Sequence variants of an antibody Fv designed against 4a-hydroxytetrahydrobiopterin dehydratase

Target, 4a-hydroxytetrahydrobiopterin dehydratase from Bacteroidota: MWTETDNKLYKKFQFENFSAAFAFMTRVALEAEKMNHHPLWTNVWNTVEIWLSTHDAGNVVTDKDRKLAAAIDQLI

Starting Fv: VH: QVQLQESGPGLVKPSQTLSLTCSFSGFPGDPSKMEFGWIRQPSGKGLEWLAYIDKDGEKSYNPSLKSRLTISKDTSKNQVSLKITSVTAADTAVYFCARGKDLIFYYWGQGTLVTVSS VL: DIQMTQSTSSLSASVGDRVTITCRASQRIDVDLAWYQQKPGKAVKLLIYYTYWLFSGVPSRFSGSGSGTDYTLTISSLQQEDFATYFCQQSYTKHPTFGQGTKLEIK

Predicted starting complex, target first:
């Protein structure tokens, strides 16, 4: 589940290996670009962490973040 | 406290124009960017979307009724209106207004019954 | 236009039951699905939007899931106040459409 902390939505994803993690990130990147709304994220080997917030709204969570979070969840 | 209140004629004769008004209050933000929709429900049936006005003032209508529908918003009176021309018995329903965003209906009025009868 | 189908028109269940209501879209609608609750004599209430997100004030026993064309509303432990009719609605196009509704009766 996405958690809301420090005005960001956060979720951690783990995959079988780096190739699976990178494929997931590639699909996330395409969804983010389609929505013109982009994450802060990290990847270490099989682990991807994602933080979502809306800069133009003062770095808080908005429905743009919730929509992107939902689109990301549909990729897994 | 957010509020939406529909007001309508109750009874309308066939071939006449049905006029509905929705008064809104208590919503934060600029009324000119507020989005609204109208939905109806015939007795014992489901919900049927009728019309929507978006944040840019652009209007969309149910294609099966499009030529008969007009939605408008009067920000000076905090009102949204719907007109349906040339009504028949098939237009008998409870009519709801709703506060929307991106075609999601966040808050609904209680609805007002309109009966089309001779 | 996109047709939304709720194949079950009514369900009966007991307090404490886990209840699942389904909704199918005639084409892919991605995340653009909402769930509403309608009780007799009460205003319609938004429960869930963008498939998963609970609207403000909605109890956590409600949850949503789905992707592509198949979507589900779940009530994890049914309460007396959950007696109502439930509608799904797509917001993928400028012509939103509703499912025909599923009436939940509590015994």
């Amino acid at each position: 589940m996405w958690t809301e902390t420090d005005n960001k939505l956060y979720k951690k994803f783990q995959f079988e290996n780096f190739s699976a993690a990178f494929a997931f990130m590639t699909r996330v990147a395409l969804e983010a670009e389609k929505m013109n709304h982009h994450p802060l994220w990290t990847n270490v080997w099989n682990t991807v962490e994602i933080w979502l917030s809306t800069h133009d709204a003062g770095n808080v969570v908005t429905d743009k973040d919730r929509k992107l979070a939902a689109a990301i969840d549909q990729l897994i | 406290q957010v509020q939406l209140q529909e007001s309508g004629p109750g009874l309308v004769k066939p071939s006449q124009t049905l006029s509905l008004t929705c008064s809104f209050s208590g919503f934060p933000g600029d009324p000119s960017k507020m989005e609204f929709g109208w939905i109806r429900q015939p007795s014992g049936k489901g919900l049927e979307w009728l019309a929507y006005i978006d944040k840019d003032g652009e209007k969309s209508y149910n294609p099966s009724l499009k030529s008969r529908l007009t939605i408008s918003k009067d920000t000076s009176k905090n009102q949204v209106s719907l007109k349906i021309t040339s009504v028949t018995a098939a237009d008998t329903a409870v009519y709801f207004c709703a506060r929307g965003k991106d075609l999601i209906f966040y808050y609904w009025g209680q609805g007002t019954l309109v009966t089309v009868s001779s | 236009d996109i047709q939304m189908t709720q194949s079950t028109s009514s369900l009966s269940a007991s307090v404490g039951d886990r209840v699942t209501i389904t909704c199918r879209a005639s084409q892919r609608i991605d995340v653009d699905l909402a769930w509403y609750q309608q009780k007799p004599g009460k205003a319609v209430k938004l429960l869930i939007y963008y498939t998963y997100w609970l609207f403000s004030g909605v109890p956590s026993r409600f949850s949503g899931s789905g992707s592509g064309t198949d979507y589900t509303l779940t009530i994890s432990s049914l309460q007396q106040e959950d007696f109502a009719t439930y509608f799904c609605q797509q917001s993928y196009t400028k012509h939103p459409t509703f499912g025909q509704g599923t009436k939940l009766e509590i015994k």

All structures and binding effects are computed rather than measured, and may be mistaken.

The first variant is L:Y49Q/L:Y50I/L:Y52N (H: and L: mark the heavy and light chains, target residues have no prefix, and numbering is sequential along each chain). L:Y49 hydrogen-bonds to D63, L:Y50 rests against K67, and L:Y52 covers A70, D73 and Q74. Under these replacements, predicted affinity falls sharply from that of the parent sequence, the best design so far. No reliable binding pose emerges, perhaps because three aromatic rings are lost together.

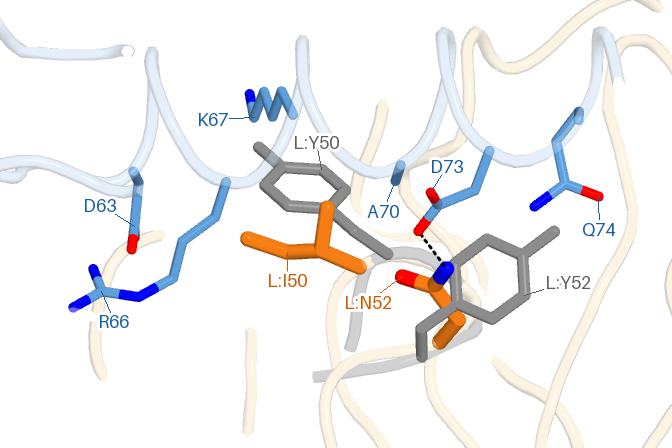
L:Y50I and L:Y52N near D63, K67, A70 and Q74, with old side chains gray, new ones orange and target residues blue. Dashes in these pictures mark polar contacts in a single prediction; the text goes by what most predictions agree on, which may be fewer bonds.

L:D30S replaces a CDR-L1 aspartate that forms a salt bridge with K34 and a backbone hydrogen bond to Q74. The variant is predicted to roughly match the parent sequence and is not retained. Serine keeps the backbone bond, suggesting that the salt bridge contributes little.

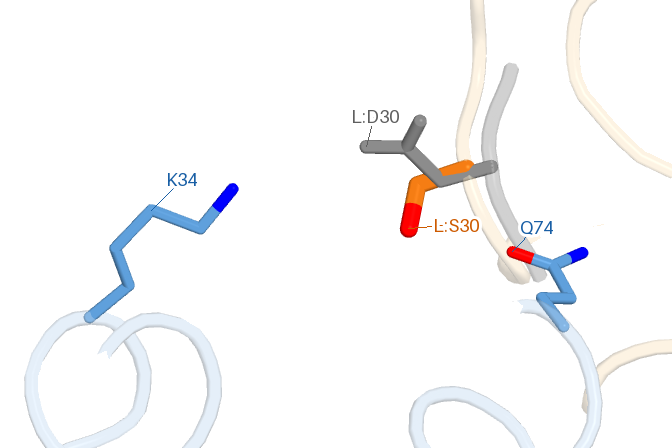
L:D30S with K34 and Q74.

H:Y106K replaces a CDR-H3 tyrosine that hydrogen-bonds to D63. It is predicted to make the Fv a tighter binder, and the variant becomes the parent sequence. The lysine forms a salt bridge with D63, and L:Y50 now also lies against that aspartate. A positive charge probably suits the carboxylate better than a neutral hydroxyl does.

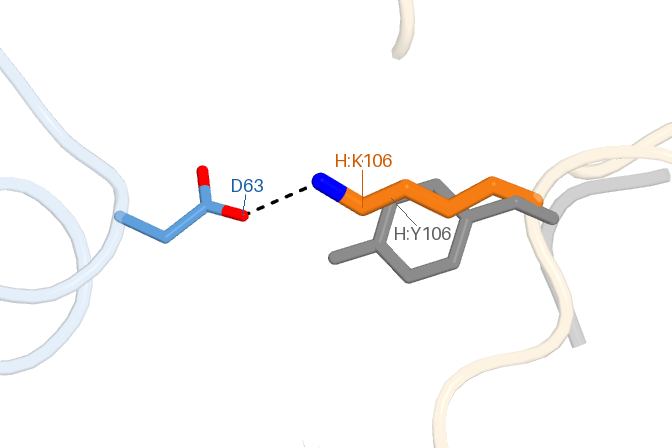
H:Y106K with D63.

In H:K101D/L:D32Q/L:Y49H, the outgoing residues respectively graze D63, form a salt bridge with K67 and hydrogen-bond to D63. One would expect this variant to bind far more weakly than the parent sequence. H:D101 puts negative charge near D63, L:Q32 only rests against K67, and L:H49 scarcely reaches D63 and R66. H:D102 gains a salt bridge to K67, but L:D30 loses its bond to Q74 and L:V31 its packing against K67 and A71. The light-chain losses plausibly outweigh the gain.

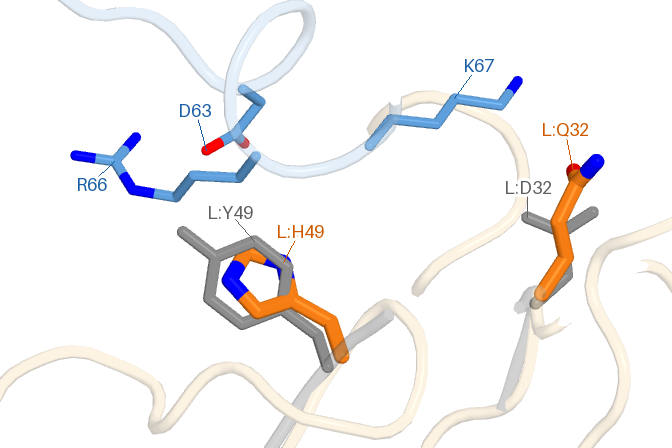
L:Y49H and L:D32Q with D63, R66 and K67.

H:K101R/L:D32N/L:Y50V changes the lysine beside D63, the aspartate paired with K67, and the tyrosine lying across D63, R66 and K67. Computed affinity drops steeply, and the Fv cannot be placed with confidence. Losing both the negative charge and the ring next to K67 may be responsible, although neither is tested alone here.

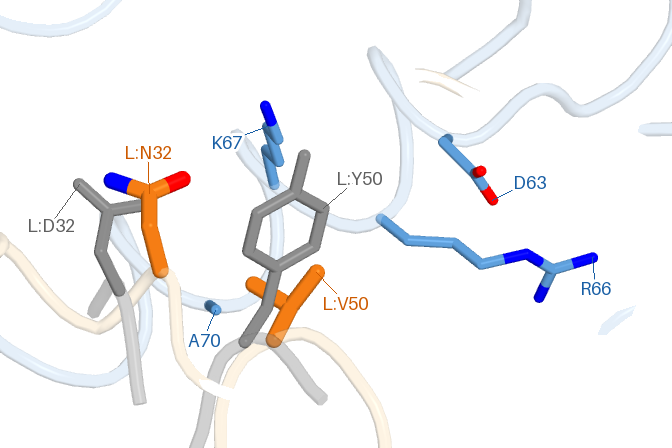
L:Y50V and L:D32N with D63, R66, K67 and A70.

L:Y49N/L:Y52N/L:W53F alters the tyrosine bonded to D63, the tyrosine over A70, D73 and Q74, and a CDR-L2 tryptophan. The tryptophan contacts target residues W2, L9, R66 and A69 and hydrogen-bonds to the R66 backbone. This set is predicted to underperform the parent sequence by a wide margin. L:N49 only brushes D63 and R66, L:N52 hydrogen-bonds to D73, and L:F53 keeps the tryptophan's neighbors and adds A70 but lacks the backbone bond. The smaller side chains apparently cannot make up the lost bonds and surface.

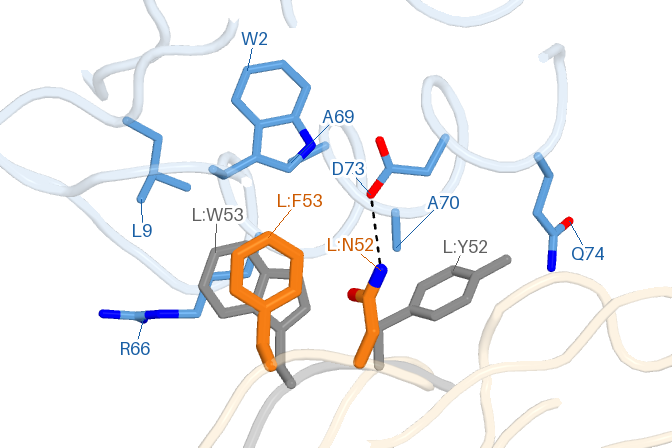
L:W53F and L:Y52N with target residues W2, L9, R66, A70 and D73.

L:W53I changes only that tryptophan, seated among target residues W2, L9, R66 and A69. The model makes this a much looser binder than the parent sequence and finds no dependable pose. Isoleucine is hydrophobic too, so the site probably needs the broad indole ring, its hydrogen-bond donor, or both.

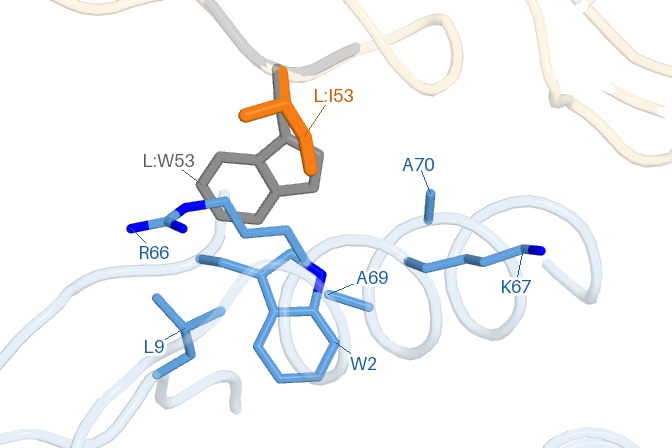
L:W53I laid onto the pose of the parent sequence, with target residues W2, L9, R66 and A69.

L:D32T/L:Y50S/L:W53L replaces the same tryptophan, the aspartate paired with K67 and the tyrosine across D63, R66 and K67. Far weaker binding is expected. The complex is too uncertain for contacts to be assigned. The tryptophan's loss might suffice, given L:W53I, but the three effects cannot be separated.

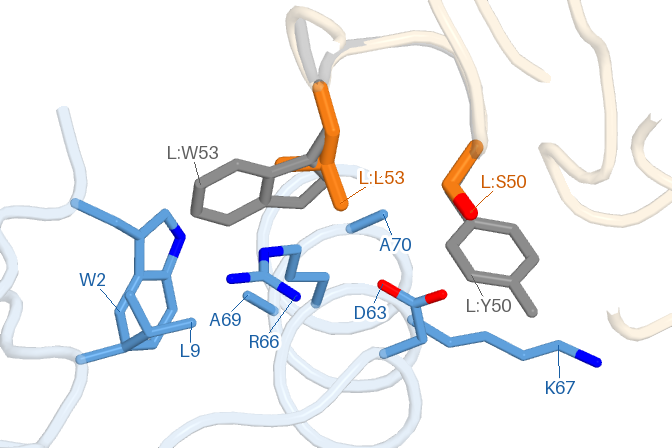
L:W53L and L:Y50S superposed on the pose of the parent sequence, with target residues W2, L9, D63, R66 and K67.

L:D30T/L:D32P/L:Y50R affects the residue whose backbone bonds to Q74, along with the aspartate and tyrosine that meet K67. Under these replacements, predicted affinity moves far downward, with no trustworthy pose. Proline may distort CDR-L1, and arginine may be repelled by R66 and K67.

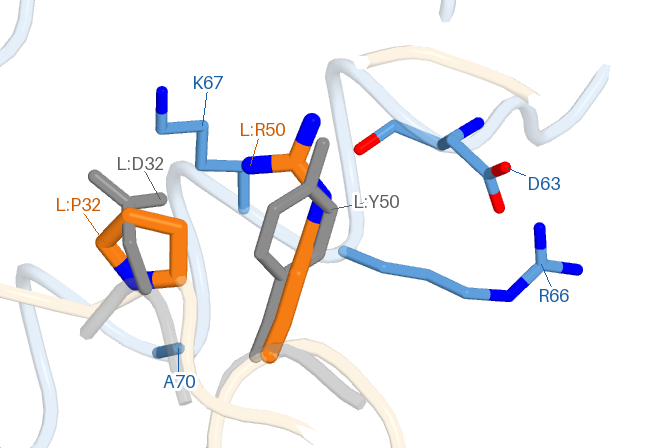
L:Y50R and L:D32P overlaid on the pose of the parent sequence, with D63, R66 and K67.

L:D32W alone replaces the aspartate that forms a salt bridge with K67. In predicted binding, the variant stands far below the parent sequence, and its placement is unresolved. Lost charge or excess bulk could explain this. Every replacement tried here removes the charge and accompanies a large decline, which is consistent with a need for the acid.

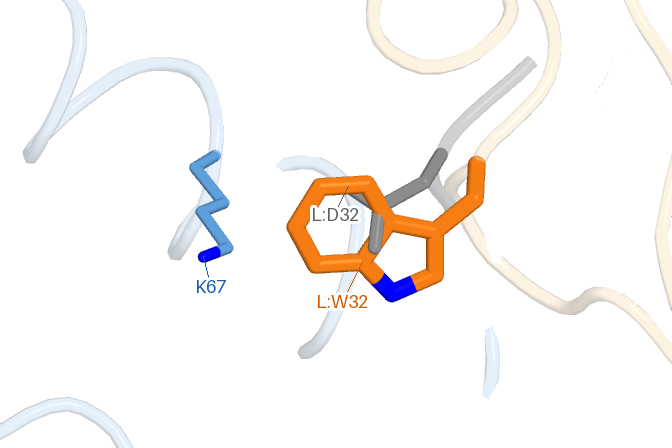
L:D32W with K67.

H:K101E/L:D30K/L:Y52I changes the lysine grazing D63, the aspartate whose backbone bonds to Q74, and the tyrosine over A70, D73 and Q74. Together these are predicted to tighten binding, and the variant becomes the parent sequence. H:E101 sits near the like-charged D63, L:K30 keeps the backbone bond but approaches the like-charged K34, and L:I52 packs only against A70. None of this explains the gain. A salt bridge from H:D102 to K67 appears, as it did in the variant containing H:K101D, and may help now that L:D32 and L:Y49 are intact.

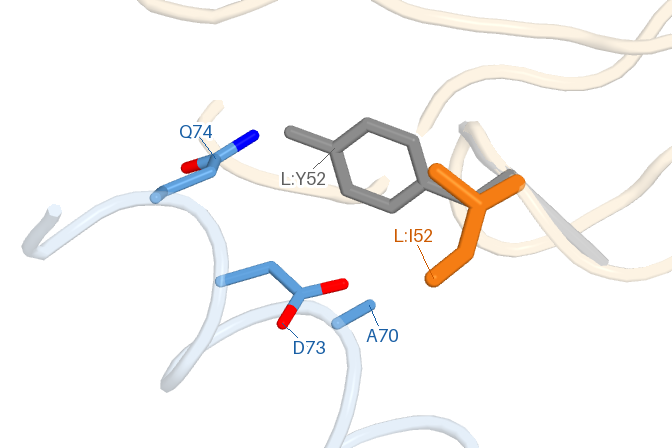
L:Y52I with A70, D73 and Q74.

H:M34F/L:K30G/L:I52Y replaces a CDR-H1 methionine without persistent target contact, the lysine near K34 and the isoleucine on A70. One would expect this variant to bind more tightly, and it becomes the parent sequence. H:F34 likewise makes no lasting contact, L:G30 keeps the backbone bond to Q74, and L:Y52 covers A70 and D73 and hydrogen-bonds to the latter. Meanwhile, L:W53 loses its packing against W2 and A69, and L:G66 its backbone bond to Q74. Relief of repulsion and the restored ring may outweigh these losses, although no single replacement can be credited.

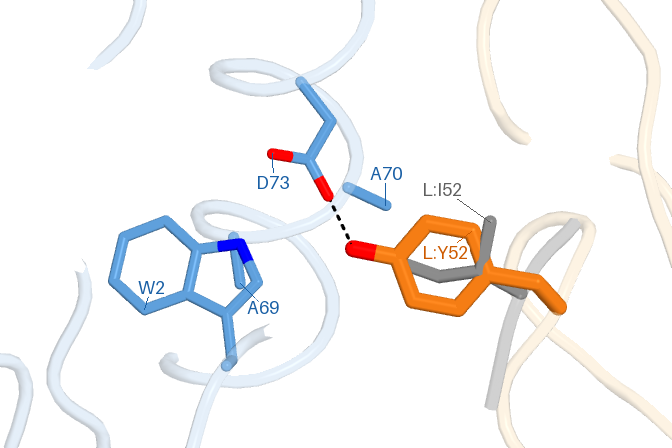
L:I52Y with W2, A69, A70 and D73.

L:T51Y enlarges a CDR-L2 threonine that only skims Q74. Predicted affinity hardly moves, and the parent sequence is kept. The tyrosine lies against A70 and Q74, but this added contact brings no evident benefit.

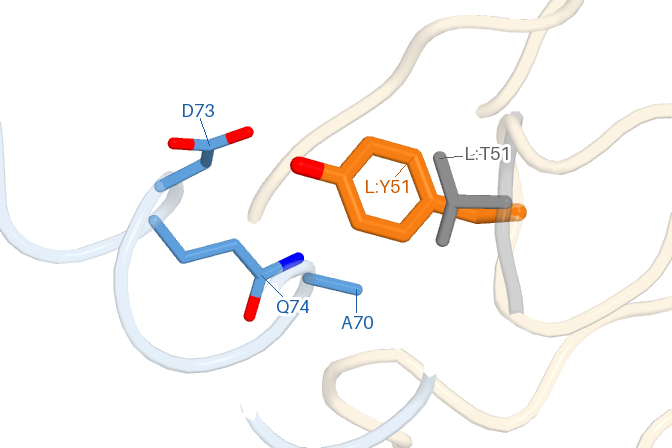
L:T51Y with A70, D73 and Q74.

H:K106N replaces the lysine paired with D63. The variant is predicted to fall far short of the parent sequence. Asparagine makes no sustained target contact, probably because it has neither the charge of lysine nor the reach that lysine and tyrosine share.

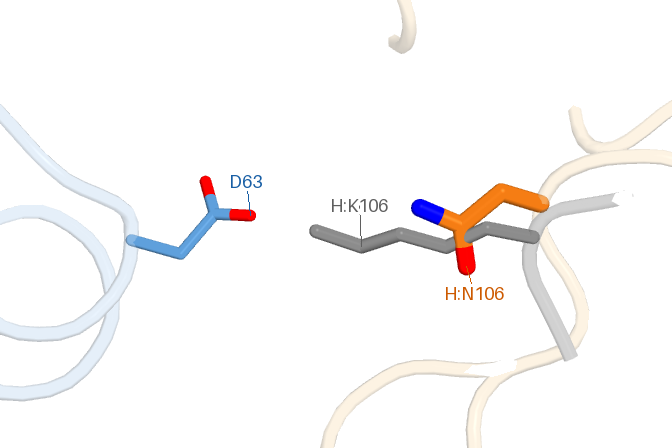
H:K106N with D63.

L:V31L lengthens a CDR-L1 valine nestled among K67, A70, A71 and Q74. It is predicted to give a much looser binder, for which no convincing pose is found. Valine may fit this part of the helix too closely to leave room for leucine's extra carbon and different branching.

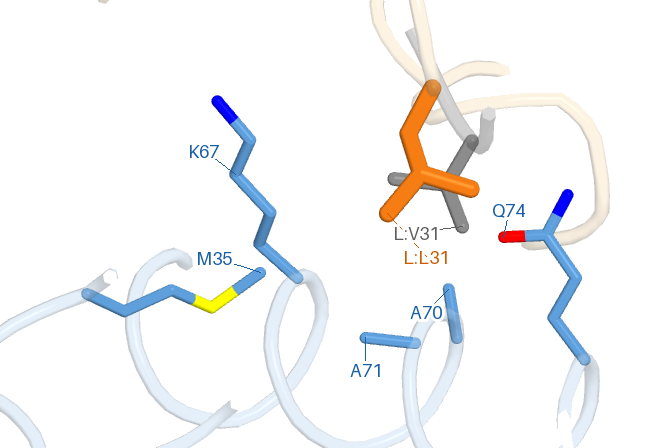
L:V31L with M35, K67, A70, A71 and Q74.

L:G30N/L:Y52E/L:W53E replaces the glycine bonded to Q74, the tyrosine on A70 and D73, and the tryptophan against target residues L9 and R66. One would expect much weaker binding than with the parent sequence, and the new contacts cannot be reliably modelled. The glutamates remove aromatic surface, and L:E52 may also be repelled by D73.

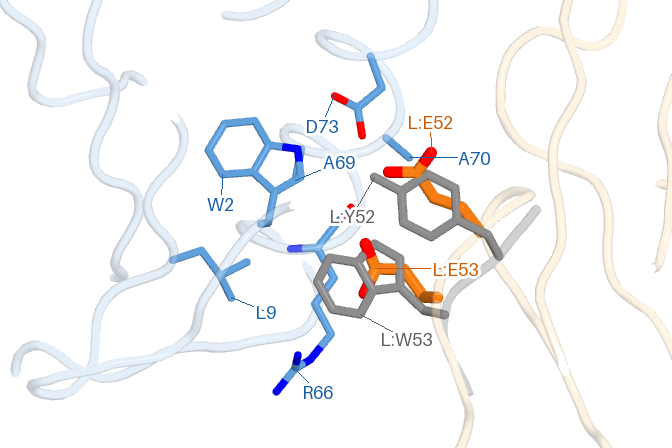
L:Y52E and L:W53E with target residues L9, R66, A70 and D73.

The best design overall differs from the start by H:M34F/H:K101E/H:Y106K/L:D30G. It is predicted to bind far better than the starting Fv, through a confidently modelled interface.

Final Fv: VH: QVQLQESGPGLVKPSQTLSLTCSFSGFPGDPSKFEFGWIRQPSGKGLEWLAYIDKDGEKSYNPSLKSRLTISKDTSKNQVSLKITSVTAADTAVYFCARGEDLIFKYWGQGTLVTVSS VL: DIQMTQSTSSLSASVGDRVTITCRASQRIGVDLAWYQQKPGKAVKLLIYYTYWLFSGVPSRFSGSGSGTDYTLTISSLQQEDFATYFCQQSYTKHPTFGQGTKLEIK

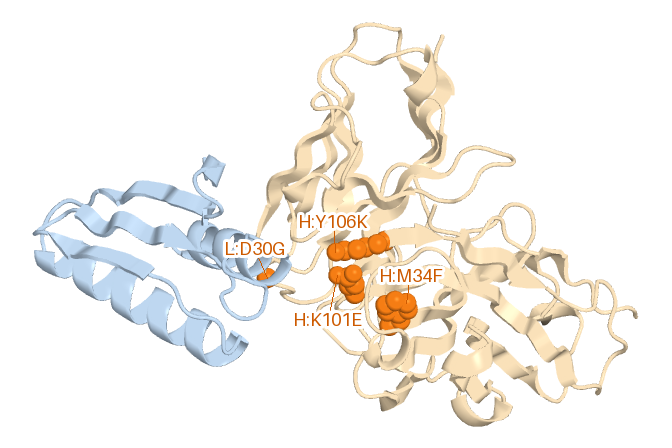
The final complex, with the target pale blue, the Fv pale orange and side chains that differ from the start as orange spheres.

Against this target, the predictions favor a binder that follows the helical surface from D63 to Q74 and complements its charges, with a long, positive side chain at H:106 for D63 and acids at L:32 and H:102 for K67. They also favor aromatic residues along that surface: L:Y49 on D63, L:Y50 across D63, R66 and K67, and L:W53 against target L9 and the R66 backbone. The evidence for these two tyrosines comes only from combined replacements. A compact valine suits L:31, beside A70 and A71. Tyrosine suits L:52, although isoleucine is tolerated in one combination, and L:30 can be small because it reaches Q74 through its backbone.

The predictions disfavor a short neutral residue at H:106, leucine at L:31, loss of the acid at L:32 and every tested replacement of L:W53. Extra bulk at L:51 offers no computed advantage.